Q: The target is the bacterial ribosomal silencing factor RsfS: MKNVKNTLNSKHMLSTISNLLSEHHAINITTIDVKQTTSFTDFMLICEGTSQRHIEALVDELIKSPLITVRNKSQNKCKDDLWMVVDCLDVVVHIMHKDARHHYQLEKLWEPI

The starting binder is a nanobody: QVQLQESGGGLVQPGGSLRLSCAASGFPSPLYAMGWFRQAPGKEREFVAASDSLLGRTNYADSVKGRFTISTDNAKNTVYLQMNSLNSGDTAVYYCAAGPYWKVRSDDAESYKYWGQGTQVTVSS

Computed backbone of the complex, before any changes:
């Protein structure tokens, strides 16, 4: 478990990312604290873009912000153009068209159909 | 429906190398973590290495750090474990495991939902 200072830093980053996405009209921004369930990150942020172009624009805003550290800037597309993932270290941002969000339902556990 | 199949095990001399593969199919989402565990006869299953398939983050057990490398080929849904400088302590059945990246704690076997059948690695007599 990260110490209190590290937790506050990741919450500040989460807030910065949320505000930027909201300012650029991302829809249905949901955050999930995963610090106790995974070793790989602190937060998942899931939101929607209205089109492929809007999703790409949201990704570009995250990448160009001097306040946000983004890793692997050239590998943001998941499986298709309707779902992009931005690795902001302690926050992993999922920007999805509503159809992809409905289809994958990332908040659910991996279960057999 | 989710299936993991290990391959690449075998007999090797001390100091030698092997590369294990784990082919995965049937995942409902492309975002998963995969890990390798191993179990020697009469011992508990122990963590070896884990990787996030898309974000590229890795963790290693101290006993293999510097000798083993985990890597992925997302186009083939395959994770690899390159094992170098093998010694007798590495003899074990090696298991591939997987789960959603937001649910997997790397060294916690119980956090991995899916498991392969294992492949035997034997470092010579």
């Amino acid at each position: 478990m990260k110490n209190v200072k590290n937790t506050l830093n990741s919450k500040h980053m989460l807030s910065t990312i949320s505000n930027l996405l909201s300012e650029h009209h991302a829809i249905n921004i949901t955050t999930i604290d995963v610090k106790q369930t995974t070793s790989f990150t602190d937060f998942m942020l899931i939101c929607e873009g209205t089109s492929q172009r809007h999703i790409e624009a949201l990704v570009d805003e995250l990448i160009k912000s001097p306040l946000i550290t983004v890793r692997n800037k050239s590998q943001n597309k998941c499986k298709d153009d309707l779902w992009m993932v931005v690795d902001c270290l302690d926050v992993v941002v999922h920007i999805m068209h509503k159809d992809a969000r409905h289809h994958y339902q990332l908040e659910k556990l991996w279960e057999p159909i | 429906q989710v299936q993991l199949q290990e391959s690449g095990g075998g007999l090797v001399q001390p100091g030698g190398s092997l590369r294990l593969s784990c082919a995965a199919s049937g995942f409902p989402s492309p975002l998963y973590a995969m890990g390798w565990f191993r179990q020697a006869p009469g011992k508990e299953r122990e963590f070896v290495a884990a990787s996030d398939s898309l974000l590229g983050r890795t963790n290693y057990a101290d006993s293999v750090k510097g000798r083993f490398t985990i890597s992925t080929d997302n186009a083939k849904n395959t994770v690899y474990l390159q094992m170098n400088s093998l010694n007798s302590g590495d003899t074990a059945v090696y298991y591939c495991a997987a789960g959603p990246y937001w649910k997997v704690r790397s060294d916690d076997a119980e956090s991995y939902k899916y498991w392969g059948q294992g492949t035997q690695v034997t470092v010579s007599s």

How does it sit?

A: All structures and binding outcomes here are computed predictions, not measurements. Numbering is sequential along each chain, not by an antibody scheme. The binder's CDR1 lies against target Cys78, Trp83 and Trp110, and CDR2 meets target Phe40, Asp87 and Val92. CDR3 hydrogen-bonds through its backbone to target Thr37, Thr38 and Ser39, while its Tyr101 and Trp102 rest on target Met44.

Q: What is expected of L31F+Y114L relative to the start?

A: Binding is likely impaired, so the start stays. Binder Phe31 adds target Val85 to its contacts, and binder Leu114 still meets target Trp110. However, binder Pro30 leaves target Trp83 and binder Arg57 loses its salt bridge to target Asp87, which may outweigh the gain.

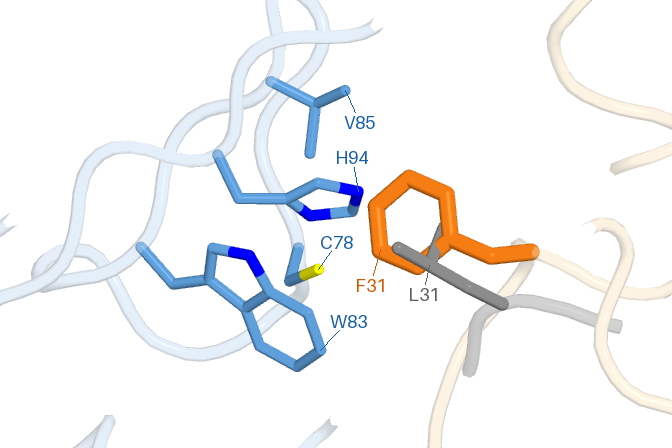
L31F, with the old side chain gray, the new orange, and target Cys78, Trp83 and Val85 blue. Here and below, any dashes link polar atoms that lie close in one sampled model; the text counts only contacts that most of the models share.

Q: What does P30F+W102N do to affinity?

A: It lowers predicted affinity, and no reliable pose emerges. Asparagine probably cannot cover target Met44 and Leu106 as binder Trp102 does, though either replacement could be responsible.

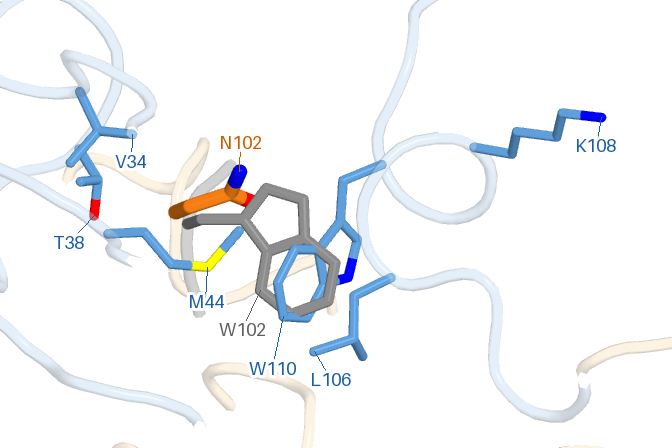
W102N with target Met44, Leu106 and Trp110.

Q: Does P30F+D107L improve binding?

A: No, predicted binding worsens, and the pose is uncertain. Binder Asp107 has no steady contact to lose, so suspicion falls on binder Pro30, which normally nestles against target Cys78, Lys79, Trp83 and Tyr104.

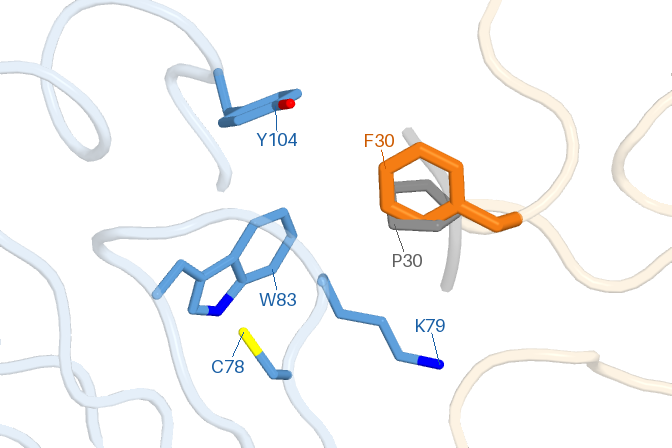
P30F with target Cys78, Lys79, Trp83 and Tyr104.

Q: Is G99P+W102G a gain-of-binding variant?

A: No, it shows a large predicted loss and cannot be placed confidently. Glycine removes the binder's tryptophan ring from target Met44 and Leu106, while proline may distort CDR3.

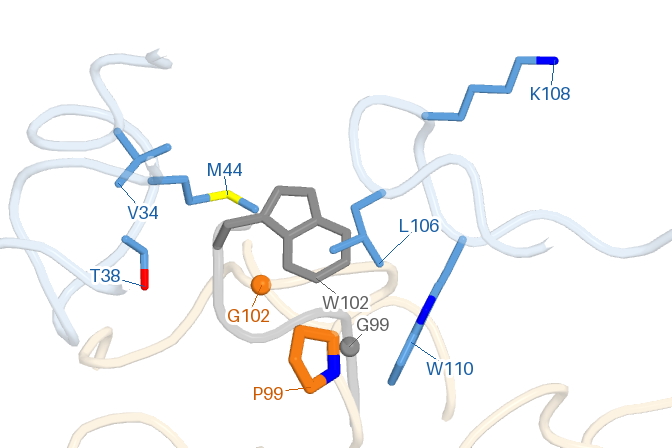
G99P+W102G laid onto the earlier design's pose, with target Met44, Leu106 and Trp110.

Q: How does L54F+S106V affect recognition?

A: Predicted recognition improves, making this the best design so far. Binder Phe54 rests on target Val85, which leucine only grazed. Binder Val106 keeps the backbone hydrogen bond to target Ser39 and now packs against it and Phe40. Both plausibly bury more nonpolar surface.

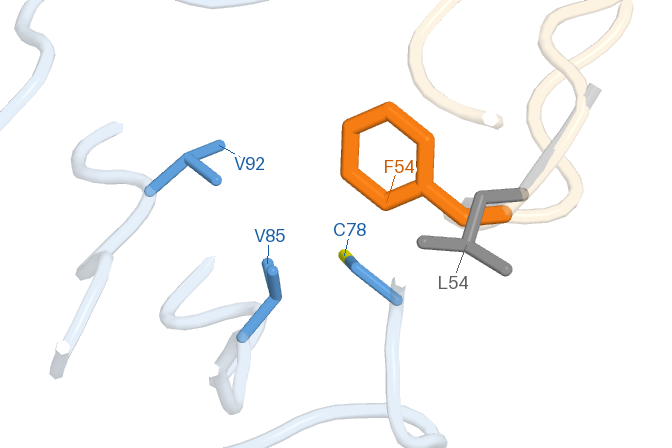
L54F with target Cys78, Val85 and Val92.

Q: Which binds more strongly, P28D+R57L or the best design so far?

A: The best design so far, by prediction. Binder Asp28 loses proline's contacts with target Leu109 and Trp110, nonpolar partners ill suited to a charge. Binder Leu57 still meets target Phe40 but gives up arginine's hydrogen bonds and salt bridge.

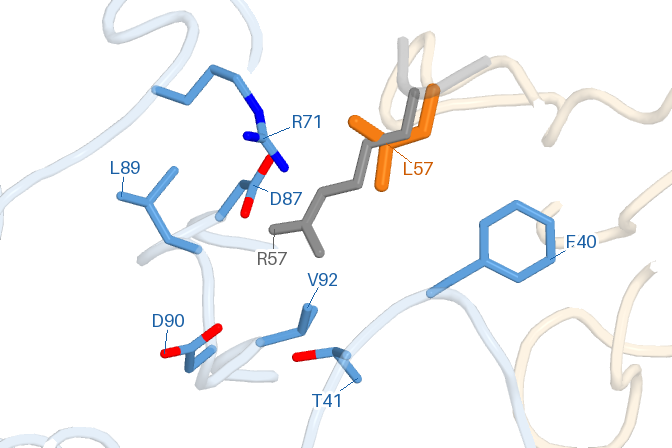
R57L with target Phe40, Arg71, Asp87 and Leu89.

Q: What is the expected outcome of G56S+K103R?

A: Binding is likely comparable, so this step is not kept. Binder Ser56, like glycine, only brushes target Arg71. Binder Arg103 trades lysine's salt bridge to target Glu111 for packing and a hydrogen bond to the backbone of target Trp110, perhaps an even exchange.

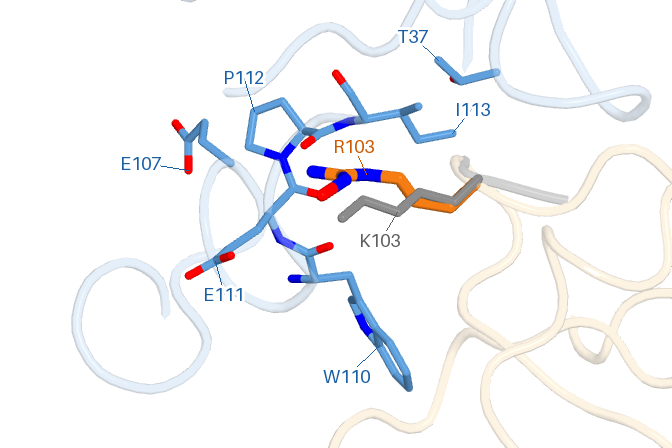
K103R with target Trp110 and Glu111.

Q: What does D52E+G56S do to affinity?

A: It raises predicted affinity, and both replacements carry forward. Binder Glu52 meets target Phe40 as aspartate did, binder Ser56 makes a backbone hydrogen bond to target Arg71, and binder Phe54 gains target Cys78. CDR2 may settle more snugly, though neither replacement is tested alone.

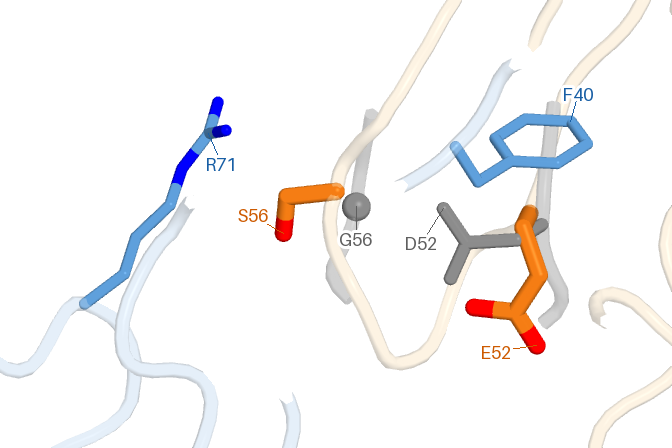
D52E+G56S with target Phe40 and Arg71.

Q: Does P30F+W102F improve binding?

A: No, modelled binding is far worse. Binder Phe30 keeps target Trp83 but loses Cys78 and Tyr104, while binder Phe102 exchanges target Leu106 for Trp110. Shape seems to matter beyond hydrophobicity.

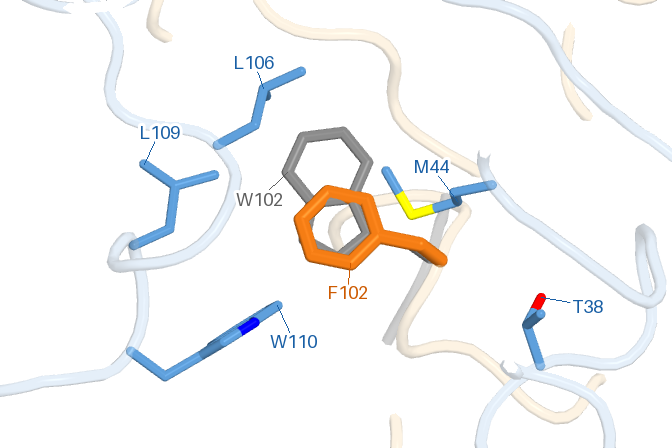
W102F with target Met44, Leu106, Leu109 and Trp110.

Q: Should A33N+V106L count as a gain in binding?

A: No, the predicted loss is large, with no dependable pose. Binder Ala33 and Val106 both touch target Phe40, so larger side chains may crowd that ring.

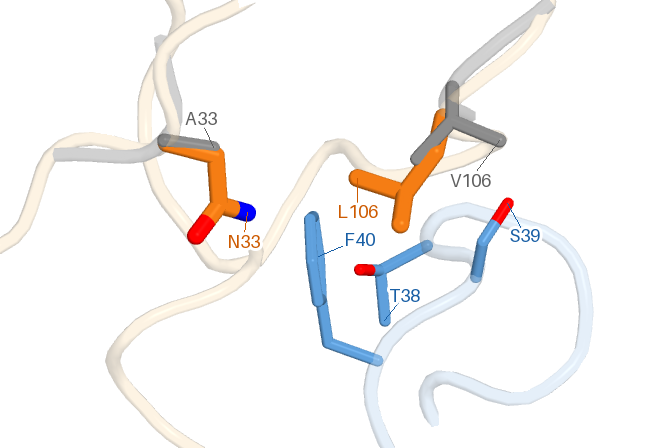
A33N+V106L laid onto the earlier design's pose, with target Thr38, Ser39 and Phe40.

Q: What happens to recognition with P30E+F54W?

A: It is predicted to suffer. Binder Trp54 gains a hydrogen bond to the backbone of target Lys77 but leaves Cys78. Binder Glu30 holds none of proline's contacts, suggesting that a flexible, charged side chain fits this largely aromatic patch poorly.

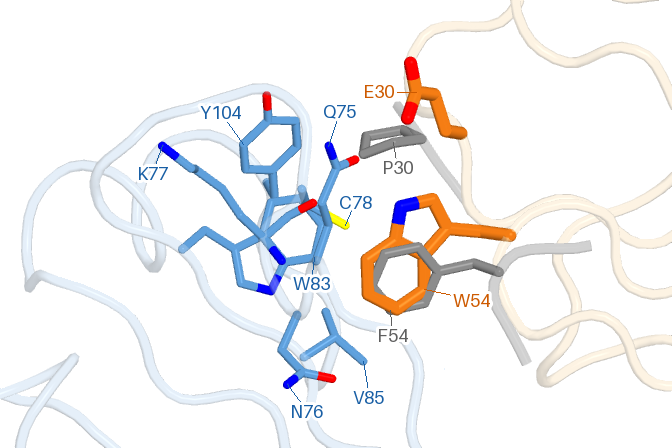
P30E+F54W with target Lys77, Cys78, Trp83 and Tyr104.

Q: How does S56E+V104M rank against the best design so far?

A: It is predicted to bind far more weakly. Both positions keep their backbone hydrogen bonds, but binder Met104 loses valine's contact with target Phe40. A compact, branched side chain may fit better, though the added charge could also hurt.

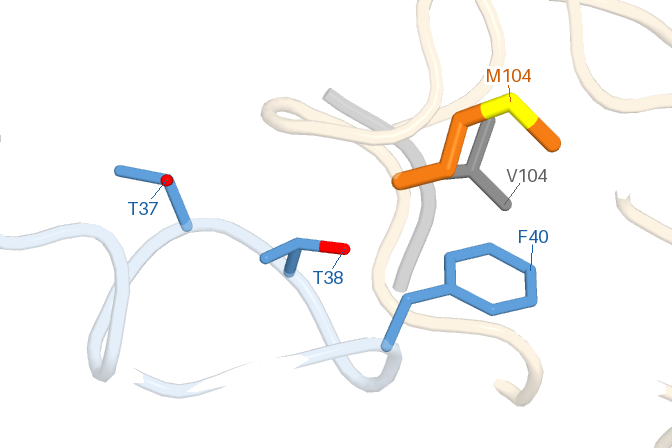
V104M with target Thr37, Thr38 and Phe40.

Q: What is expected from S51G+V104Q?

A: Binding is likely much impaired. Binder Gln104 keeps valine's contacts and binder Gly51 still skims target Phe40, so local contacts do not explain it. Losses elsewhere, including binder Ser56's hydrogen bond to target Arg71, may contribute.

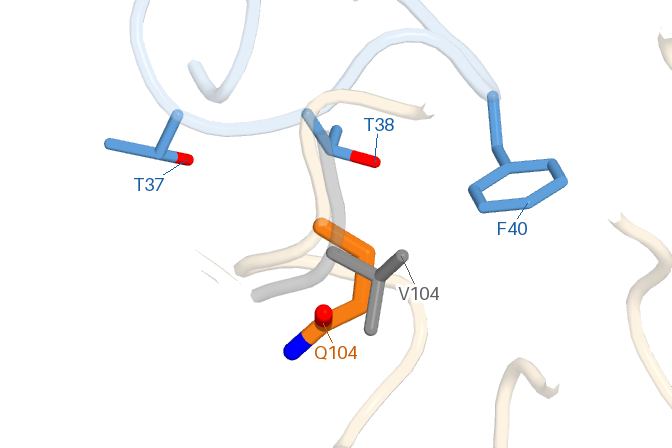
V104Q with target Thr37, Thr38 and Phe40.

Q: What does L55I+R57Y do to affinity?

A: It raises computed affinity, giving a new best design so far. Binder Ile55 trades target Asp87 for Phe40 while keeping Val92. Binder Tyr57 lies on target Ser39 and Phe40, giving up arginine's hydrogen bonds and salt bridge but removing a positive charge beside target Arg71. Better packing and less repulsion may both help. Binder Tyr32 also gains a hydrogen bond to target Glu111.

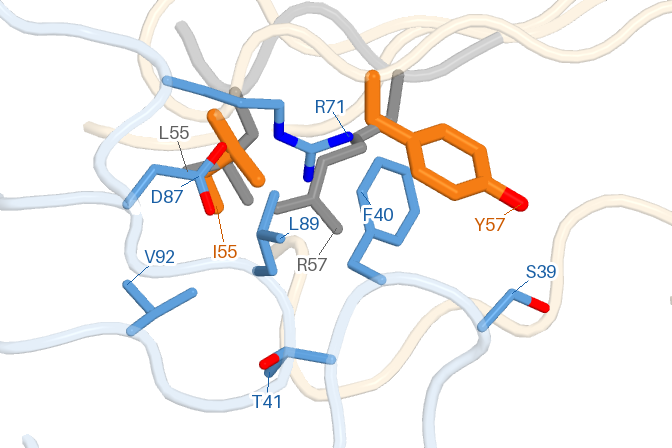
L55I+R57Y with target Ser39, Phe40, Arg71, Asp87 and Val92.

Q: Does P100Y+V106L improve binding?

A: No, predicted binding falls sharply. Binder Leu106 loses valine's contact with target Phe40, and binder Tyr100 meets target Leu109 instead of Glu111. That glutamate also loses its hydrogen bond from binder Tyr32, so two patches may weaken together.

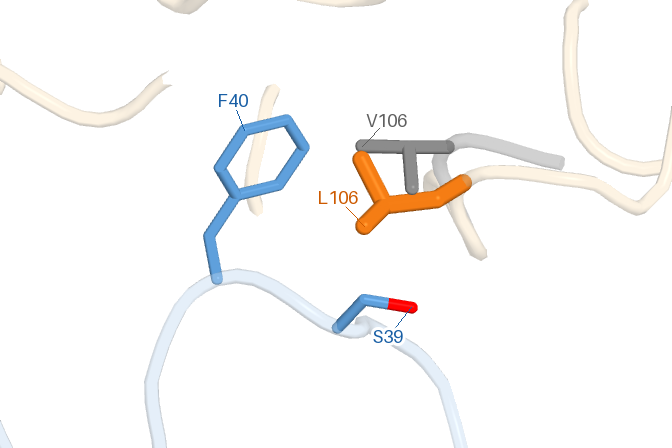
V106L with target Ser39 and Phe40.

Q: Is P28I+Y101F a gain-of-binding variant?

A: No, it loses heavily in the predictions. Lacking the hydroxyl, binder Phe101 loses the hydrogen bond to target His94, along with packing there and on Val92. Binder Ile28 drops proline's contact with target Glu111, so both replacements may contribute.

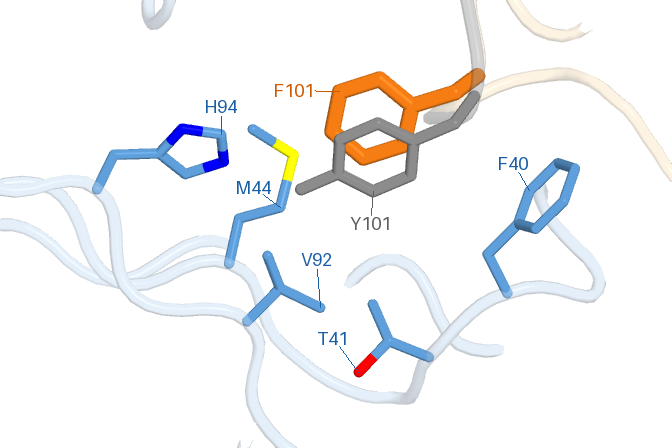
Y101F with target Phe40, Met44, Val92 and His94.

Q: How does Y57R+Y114L affect recognition?

A: Modelled recognition suffers greatly. Binder Arg57 regains its salt bridge to target Asp87 but again sits near the like charge of target Arg71. Binder Leu114 cannot make tyrosine's hydrogen bond to target Glu111. Either could account for the loss.

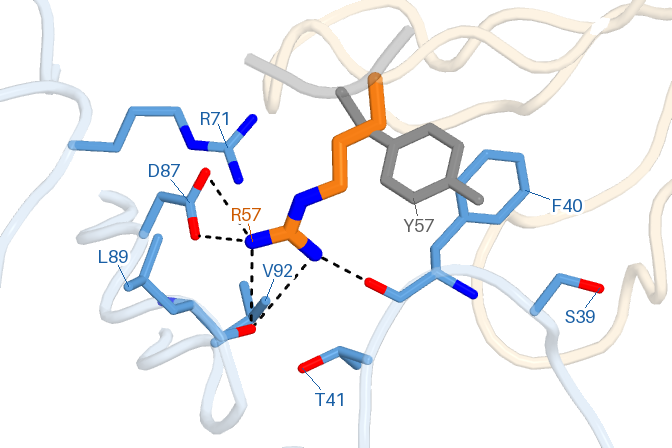
Y57R with target Phe40, Arg71 and Asp87.

Q: Which binds more strongly, P30I+K113Y or the best design so far?

A: The best design so far, by a wide predicted margin. Binder Ile30 loses proline's seat on target Cys78, Trp83 and Tyr104, and binder Tyr113 forfeits lysine's salt bridge to target Glu111. Both shape and charge pairing probably suffer.

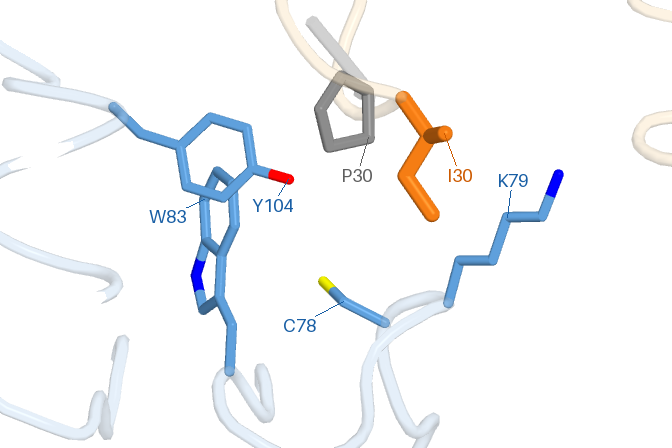
P30I with target Cys78, Lys79, Trp83 and Tyr104.

Q: Which design is best overall?

A: The one carrying D52E+L54F+L55I+G56S+R57Y+S106V, predicted to bind far better than the start, with a confidently modelled interface: QVQLQESGGGLVQPGGSLRLSCAASGFPSPLYAMGWFRQAPGKEREFVAASESFISYTNYADSVKGRFTISTDNAKNTVYLQMNSLNSGDTAVYYCAAGPYWKVRVDDAESYKYWGQGTQVTVSS

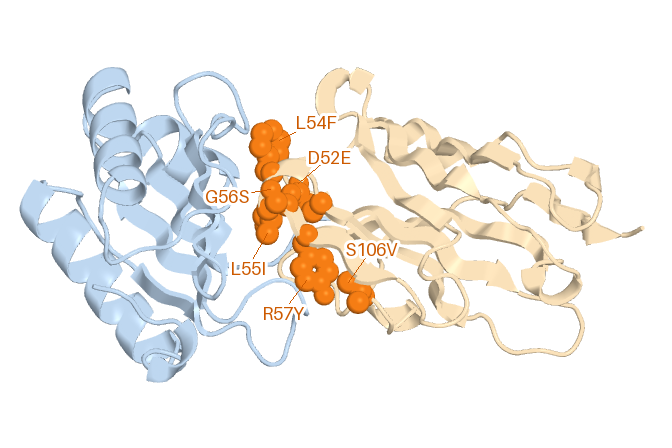
The final complex, target pale blue and binder pale orange, with side chains that differ from the start as orange spheres.

Q: What does this target want from a binder?

A: The predictions favor close packing around target Phe40, using small or branched side chains at binder Ala33, Ile55, Val104 and Val106 and a neutral aromatic at Tyr57. They also favor binder Glu52 with Ser56, and the ring of binder Phe54 beside target Cys78.

CDR3 should keep its backbone hydrogen bonds along target Thr37 to Ser39, with binder Tyr101 offering a hydroxyl to target His94 and binder Trp102 covering target Met44 and Leu106. Compact binder Pro30 suits the patch around target Trp83, while binder Tyr32, Lys113 and Tyr114 give target Glu111 hydrogen bonds and an opposite charge.

Because replacements come in pairs, single-position preferences are inferences. Still, the predictions argue against replacing binder prolines 28, 30 and 100, shrinking Trp102, lengthening Val104 or Val106, or removing the polar partners of target His94 and Glu111.